Interviewer: The target is a CARD domain-containing protein from Neogobius melanostomus: MAGNLDKLRVEFVEGITTGVLNQLMDDLLAEGVLNPGEKDHILEKHTIRADRARDLFDTVRKKGNTSIKIMMERLQTRDPALYNHLMPQ

The starting design is a 68-residue minibinder: MKARIYRKARRLRRRAKERPPKVRRKLERMLDDLERKLAAARTAAEESALSVALFEMELYWTYNKHAN

Predicted structure:
Amino acid sequence: MAGNLDKLRVEFVEGITTGVLNQLMDDLLAEGVLNPGEKDHILEKHTIRADRARDLFDTVRKKGNTSIKIMMERLQTRDPALYNHLMPQ
Amino acid sequence: MKARIYRKARRLRRRAKERPPKVRRKLERMLDDLERKLAAARTAAEESALSVALFEMELYWTYNKHAN
């Protein structure tokens, strides 16, 4: 399982755009997966999209597979093309 | 909630048909077990746990082609 998340992480970081990343963080705040302090930290610590995406993924991963599942469900809504690339149907 | 989980399980079962018979049978057994539990599930918590289990199966089969 852990190695599978590492592969997902690479593809997530490579494919996510800044706009979708911002939408995703707001969705995860609304779901309670991410708190405002964590969002602020991600945005303040990094200026580069890929670094922000990595930090977001790692922050959510630490909270368990339920949280990763929620994030992927929100991604399916926000960027269905990327989602289908990550999780082929 | 159950309907969505059943739909995802059907999708994963279709993907299994593209695998060698031994691997296909293993995935089908795992999906049969999950669907049995889903039919018996009586709470949202039980359904949520099965949804997470299905997500874990999907990750495994997507990123670990040689595991089985």
């Amino acid at each position: 399982m852990a190695g599978n998340l590492d592969k997902l992480r690479v593809e997530f970081v490579e494919g996510i755009t800044t706009g979708v990343l911002n939408q995703l963080m707001d969705d995860l705040l609304a779901e309670g997966v991410l708190n405002p302090g964590e969002k602020d930290h991600i945005l303040e610590k990094h200026t580069i999209r890929a670094d922000r995406a990595r930090d977001l993924f790692d922050t959510v991963r630490k909270k368990g597979n339920t949280s990763i599942k929620i994030m992927m469900e929100r991604l399916q809504t926000r960027d269905p093309a990327l989602y289908n690339h990550l999780m082929p149907q | 909630m159950k309907a969505r989980i059943y739909r995802k399980a059907r999708r994963l079962r279709r993907r299994a048909k593209e695998r060698p018979p031994k691997v296909r049978r293993k995935l089908e057994r795992m999906l049969d077990d999950l669907e049995r539990k889903l039919a018996a599930a009586r709470t949202a918590a039980e359904e949520s746990a099965l949804s997470v289990a299905l997500f874990e199966m999907e990750l495994y089969w997507t990123y670990n082609k040689h595991a089985n």

Where do they meet?

Designer: The site includes the target's N-terminal stretch from M1 to E11, a helical patch from N65 to M72, and the tail through L86, M87, P88 and Q89. The binder's third helix lies across it, while R11 and R15 on its first helix reach target Q89. All structures and binding changes here are computed predictions, not measurements.

Interviewer: Do W61Y and T62V together strengthen binding?

Designer: Yes, predicted binding strengthens, and this becomes the running best. Binder T62 only grazes target L86 and P88, whereas valine rests against M87 and P88. Binder position 61 goes from no stable contact to brushing P88. Elsewhere, binder R15 and N64 gain hydrogen bonds to the target's Q89 backbone and N4, respectively, while binder E58 eases off M87. Trading a hydroxyl for a methyl plausibly suits this nonpolar tail, but the mutations share the credit.

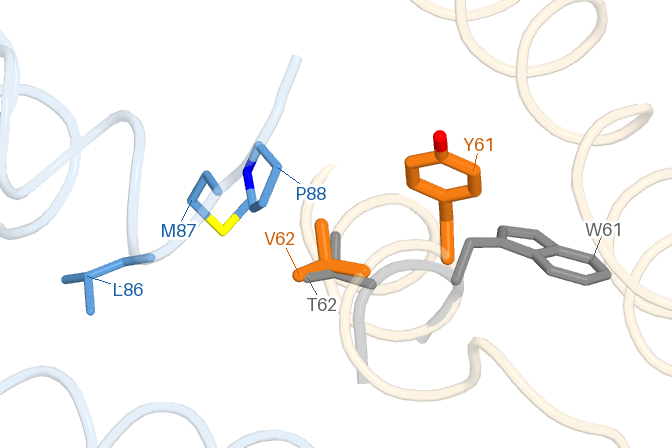
T62V and W61Y near target L86, M87 and P88, with old side chains gray, new ones orange and target residues blue. Throughout, dashed lines are the polar contacts of just the one model drawn; the description keeps to bonds found in a majority of the models.

Interviewer: Does the V62I variant bind more tightly than the running best?

Designer: No, it is predicted to bind less tightly. Isoleucine meets the same target residues, M87 and P88, but binder Y63 loses its backbone hydrogen bond to target K7. The extra bulk may nudge the helix end out of place.

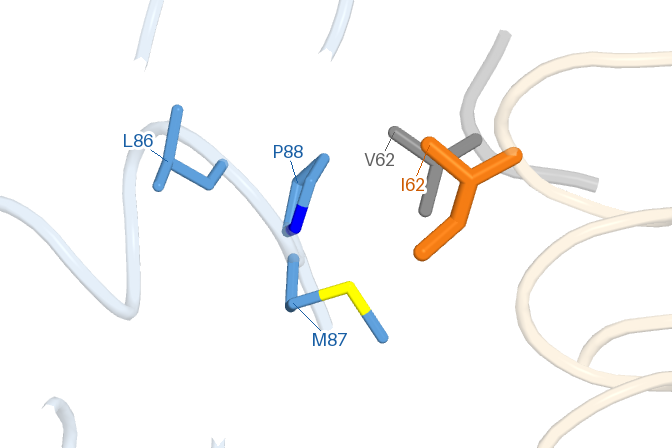
V62I beside target L86, M87 and P88.

Interviewer: What do F55I and Y63D do to binding?

Designer: Decline, and the predicted drop is large. Binder F55 normally sits among target I68, K69, M72 and M87. Binder Y63 lies against target N4, K7 and L8, with hydrogen bonds to K7 and the L86 backbone. The variant cannot be placed reliably, so its contacts are unknown. Losing both rings probably removes much of the buried surface.

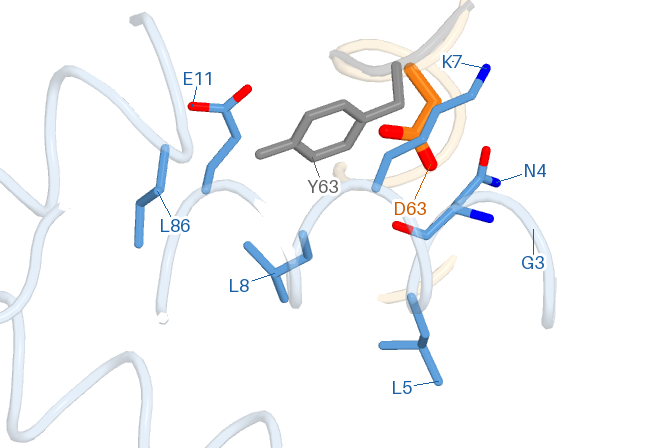
Y63D laid onto the earlier design's pose, near target N4, K7, L8 and L86.

Interviewer: Does Y63R alone strengthen binding?

Designer: No, modelled binding gets much weaker. Arginine contacts target G3 and N4, giving up K7, L8 and L86. The binder shifts, picking up contacts with target M1, L5 and P88, but its V62 leaves P88 and its N64 loses the bond to N4. A flexible, charged chain seems a poor substitute for a ring that bridges the target's two ends.

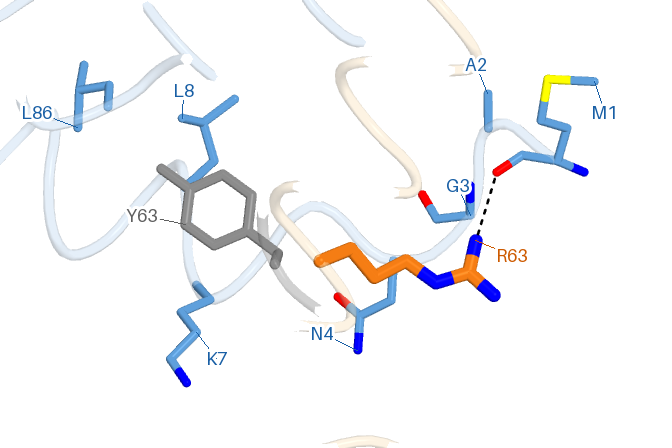
Y63R with target G3, N4, K7, L8 and L86.

Interviewer: Does the E58D variant bind more tightly?

Designer: No, far less tightly in the prediction. Binder E58 only skims target M87, while the shorter aspartate settles against it, and binder R15 gains a hydrogen bond to the target's P88 backbone. Those gains don't explain the drop. Holding a negative charge close to a nonpolar side chain may be costly.

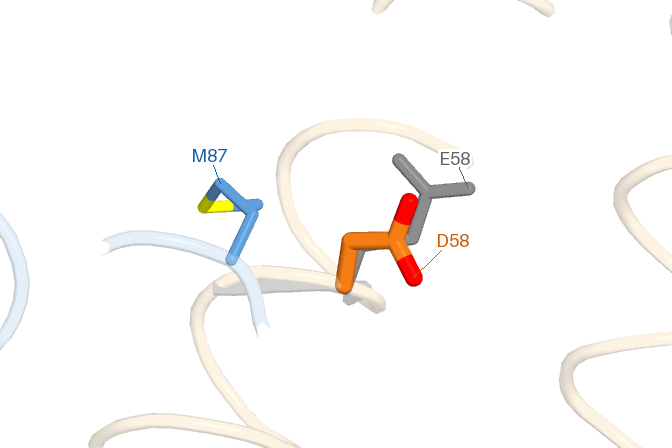
E58D next to target M87.

Interviewer: Do V52N, Y60F and V62I strengthen binding?

Designer: No, computed binding is much weaker. Binder V52 touches target N65 and T66; asparagine keeps only T66, adding a hydrogen bond to it. Binder E56 also loses its packing against N65. Binder position 60 still just brushes target N4, and 62 keeps its partners. V62I is unfavorable alone, but I can't divide this larger loss among the mutations.

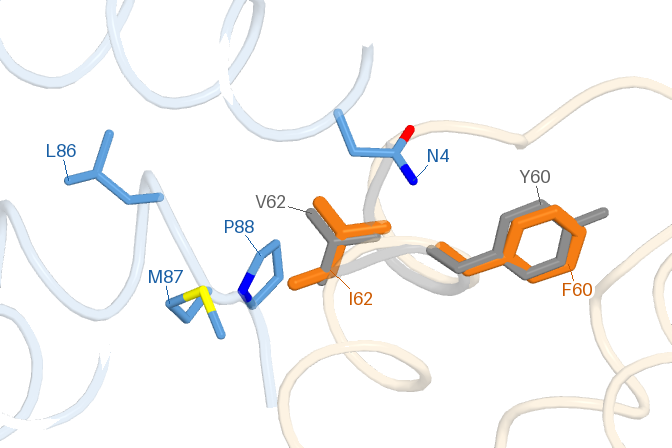
V62I and Y60F with target N4, L86, M87 and P88.

Interviewer: What is the verdict on R4P with Y60I?

Designer: Decline, as modelled. Binder position 4 has no lasting target contact either way, and 60 stays at the fringe of target N4. Yet the hydrogen bonds from binder Y63 to target K7 and binder N64 to target N4 disappear. Proline can disrupt a helix, so the damage may travel through the binder's fold, though Y60I could contribute.

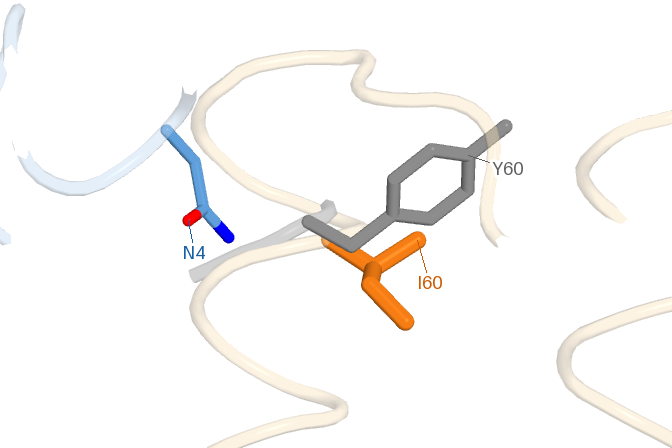
Y60I beside target N4.

Interviewer: Does F55D strengthen binding?

Designer: No, predicted binding gets far weaker. The ring's contacts with target I68, K69, M72 and M87 give way to a complex with no dependable arrangement. This step isolates binder position 55, and suggests that a small, charged group cannot fill that largely hydrophobic patch, even with a lysine nearby.

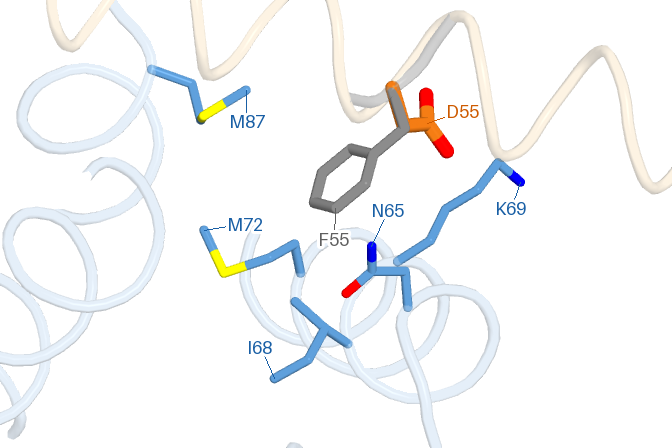
F55D overlaid on the earlier design's pose, among target I68, K69, M72 and M87.

Interviewer: Does the variant with F55I, Y63I and N64L bind more tightly than the running best?

Designer: No, it is expected to bind far less tightly. It replaces both aromatic side chains and the asparagine that bonds to target N4, and its placement is too uncertain to read new contacts. All the replacements are hydrophobic, so greasiness alone seems insufficient; shape and hydrogen bonding probably matter too.

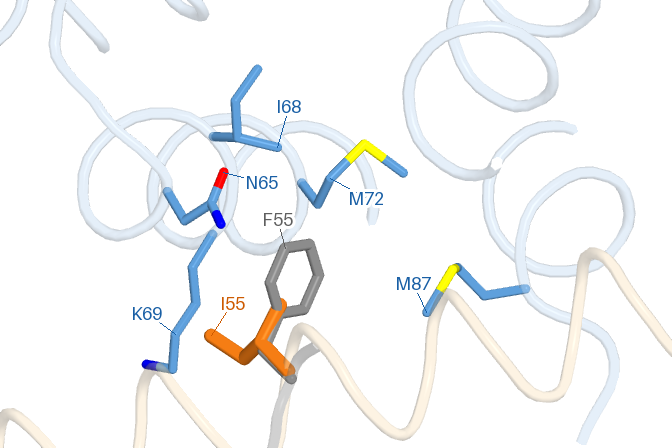
F55I superimposed on the earlier design's pose, with target I68, K69, M72 and M87.

Interviewer: How would you sum up V52D, M57I and V62T?

Designer: A predicted decline. Binder D52 gives up target N65 but forms a hydrogen bond to T66 and a salt bridge with K69. Binder position 57 stays off the interface, while threonine at 62 only grazes the target tail that valine rests on. That looser fit may contribute, though this step doesn't separate the causes.

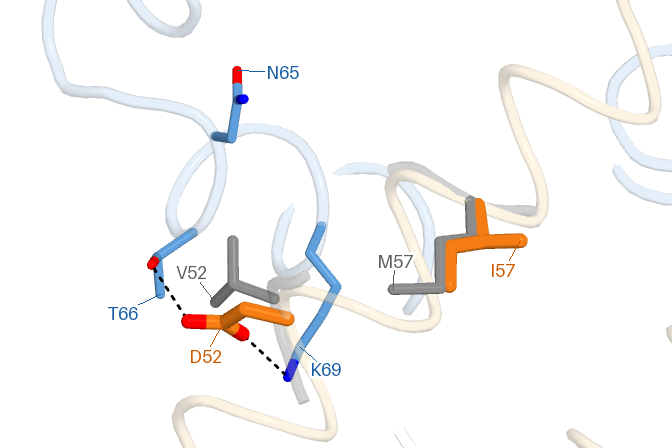
V52D and M57I with target N65, T66 and K69.

Interviewer: Does E58H strengthen binding?

Designer: Yes, it strengthens modelled binding, and joins W61Y and T62V in the running best. Where glutamate hardly reaches target M87, histidine lies against it and donates a hydrogen bond to the P88 backbone. A mostly neutral ring with a donor appears well matched to a nonpolar side chain beside exposed carbonyls.

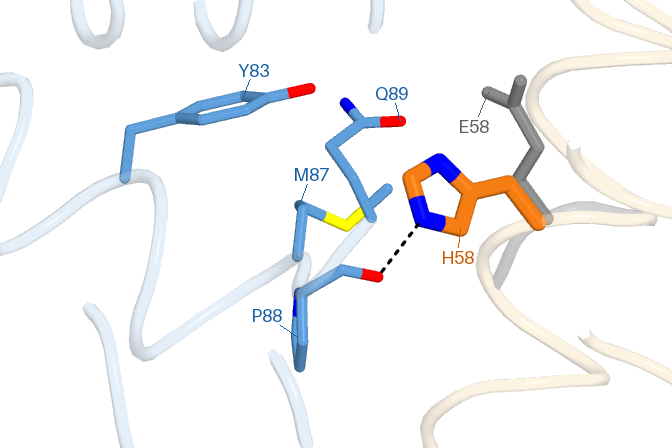
E58H near target Y83, M87, P88 and Q89.

Interviewer: Does the N64L variant bind more tightly than that?

Designer: No, far less tightly, by the prediction. Binder N64, in the loop after the third helix, hydrogen-bonds to target N4; leucine cannot, and makes only glancing contact. Binder L59 also loses target L8, and binder Y63 loses its backbone bond to target K7. The asparagine may hold this whole end in position.

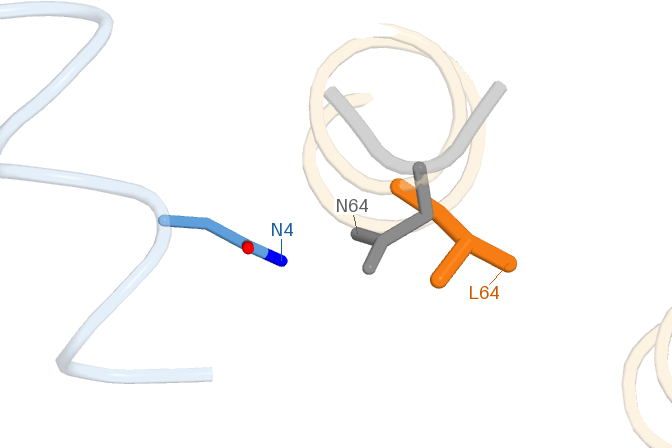
N64L next to target N4.

Interviewer: And H58M?

Designer: Decline, in computed binding. Methionine keeps the contact with target M87 but lacks histidine's hydrogen bond to the P88 backbone. That suggests the polar half of histidine's role matters at this binder position.

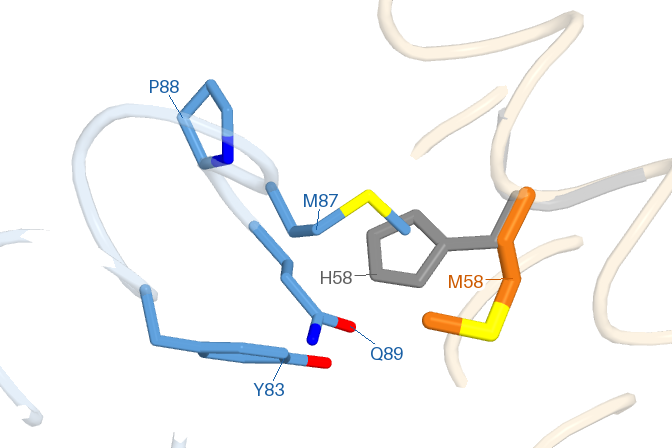
H58M with target Y83, M87, P88 and Q89.

Interviewer: Does V52D by itself strengthen binding?

Designer: No, predicted binding gets weaker. Aspartate hydrogen-bonds to target T66 and forms a salt bridge with K69, and binder R11 gains a bond to target Q89, but valine's contact with target N65 goes. Stripping water from a carboxylate may cost more than the new bonds repay.

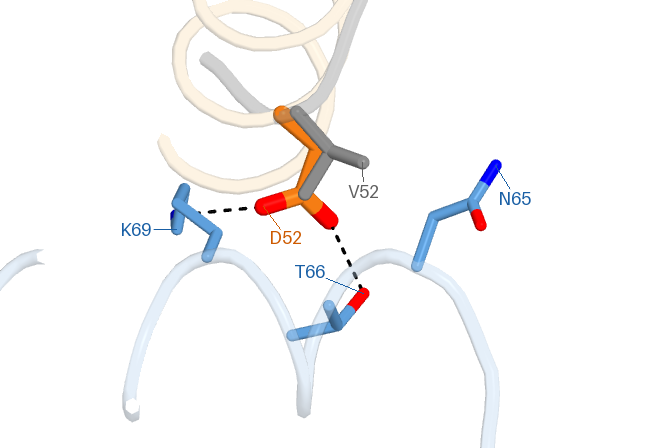
V52D beside target N65, T66 and K69.

Interviewer: Does the variant with V52T, L54A and M57I bind more tightly than the running best?

Designer: Yes, more tightly as modelled, and all three carry forward. Threonine, branched like valine, keeps target N65 and T66 while adding a hydrogen bond to T66. Binder R11 gains a bond to target Q89, and binder H58 one to the target's M87 backbone. Binder positions 54 and 57 have no persistent target contact before or after, but could adjust the helix, so threonine can't take sole credit.

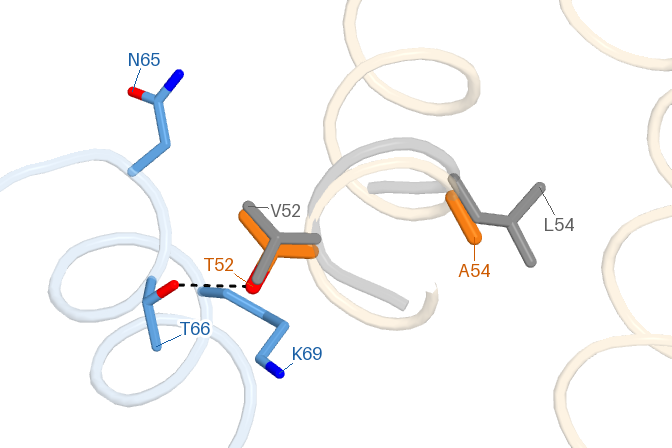
V52T and L54A with target N65, T66 and K69.

Interviewer: What verdict describes E56W?

Designer: Decline is the prediction. Binder E56 touches target M1 and N65 and hydrogen-bonds to N65. Tryptophan leaves M1, lies against L5, N65 and I68, and bonds to the N65 backbone. These contacts don't clearly explain the loss; the bulky ring may fit this partly polar spot less comfortably.

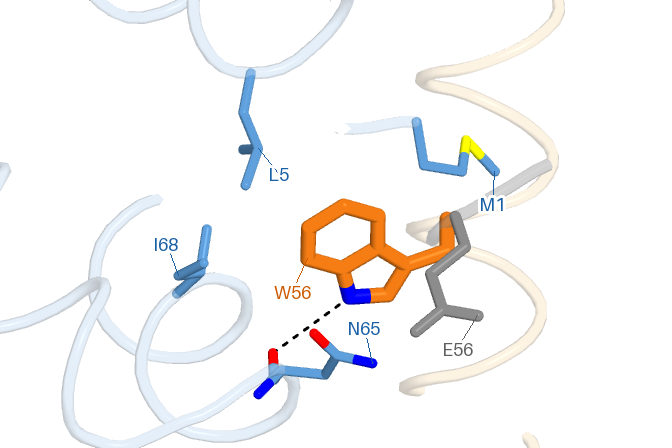
E56W among target M1, L5, N65 and I68.

Interviewer: Which design is best overall?

Designer: The one carrying V52T, L54A, M57I, E58H, W61Y and T62V. It is predicted to bind far better than the start, with a confidently modelled interface. Its sequence is: MKARIYRKARRLRRRAKERPPKVRRKLERMLDDLERKLAAARTAAEESALSTAAFEIHLYYVYNKHAN

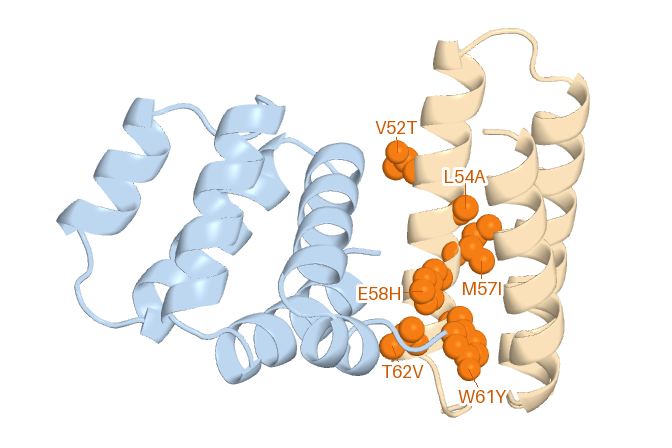
The final complex, with the target pale blue, the binder pale orange and side chains that differ from the start as orange spheres.

Interviewer: So what does this target want from a binder?

Designer: The predictions favor two aromatic anchors on the binder: F55 in the hydrophobic patch around target I68, M72 and M87, and Y63 spanning the target's first helix and L86. They also favor binder N64 for its hydrogen bond to target N4.

Along the target's tail, they prefer histidine at binder position 58, which both packs and donates hydrogen bonds, and compact, nonpolar valine at 62. Near target N65 and T66, the favored design has small, branched threonine at binder position 52 and glutamate at 56. Binder R11, R15, S51 and L59 also make contacts, but no step tests them.

The predictions argue against replacing the binder's anchors, putting aspartate at 52, 55 or 58, adding bulk at 56 or 62, or using leucine at 64, and possibly against proline within a helix. They favor a new polar bond when the existing fit survives, and an added salt bridge alone is no promise of improvement.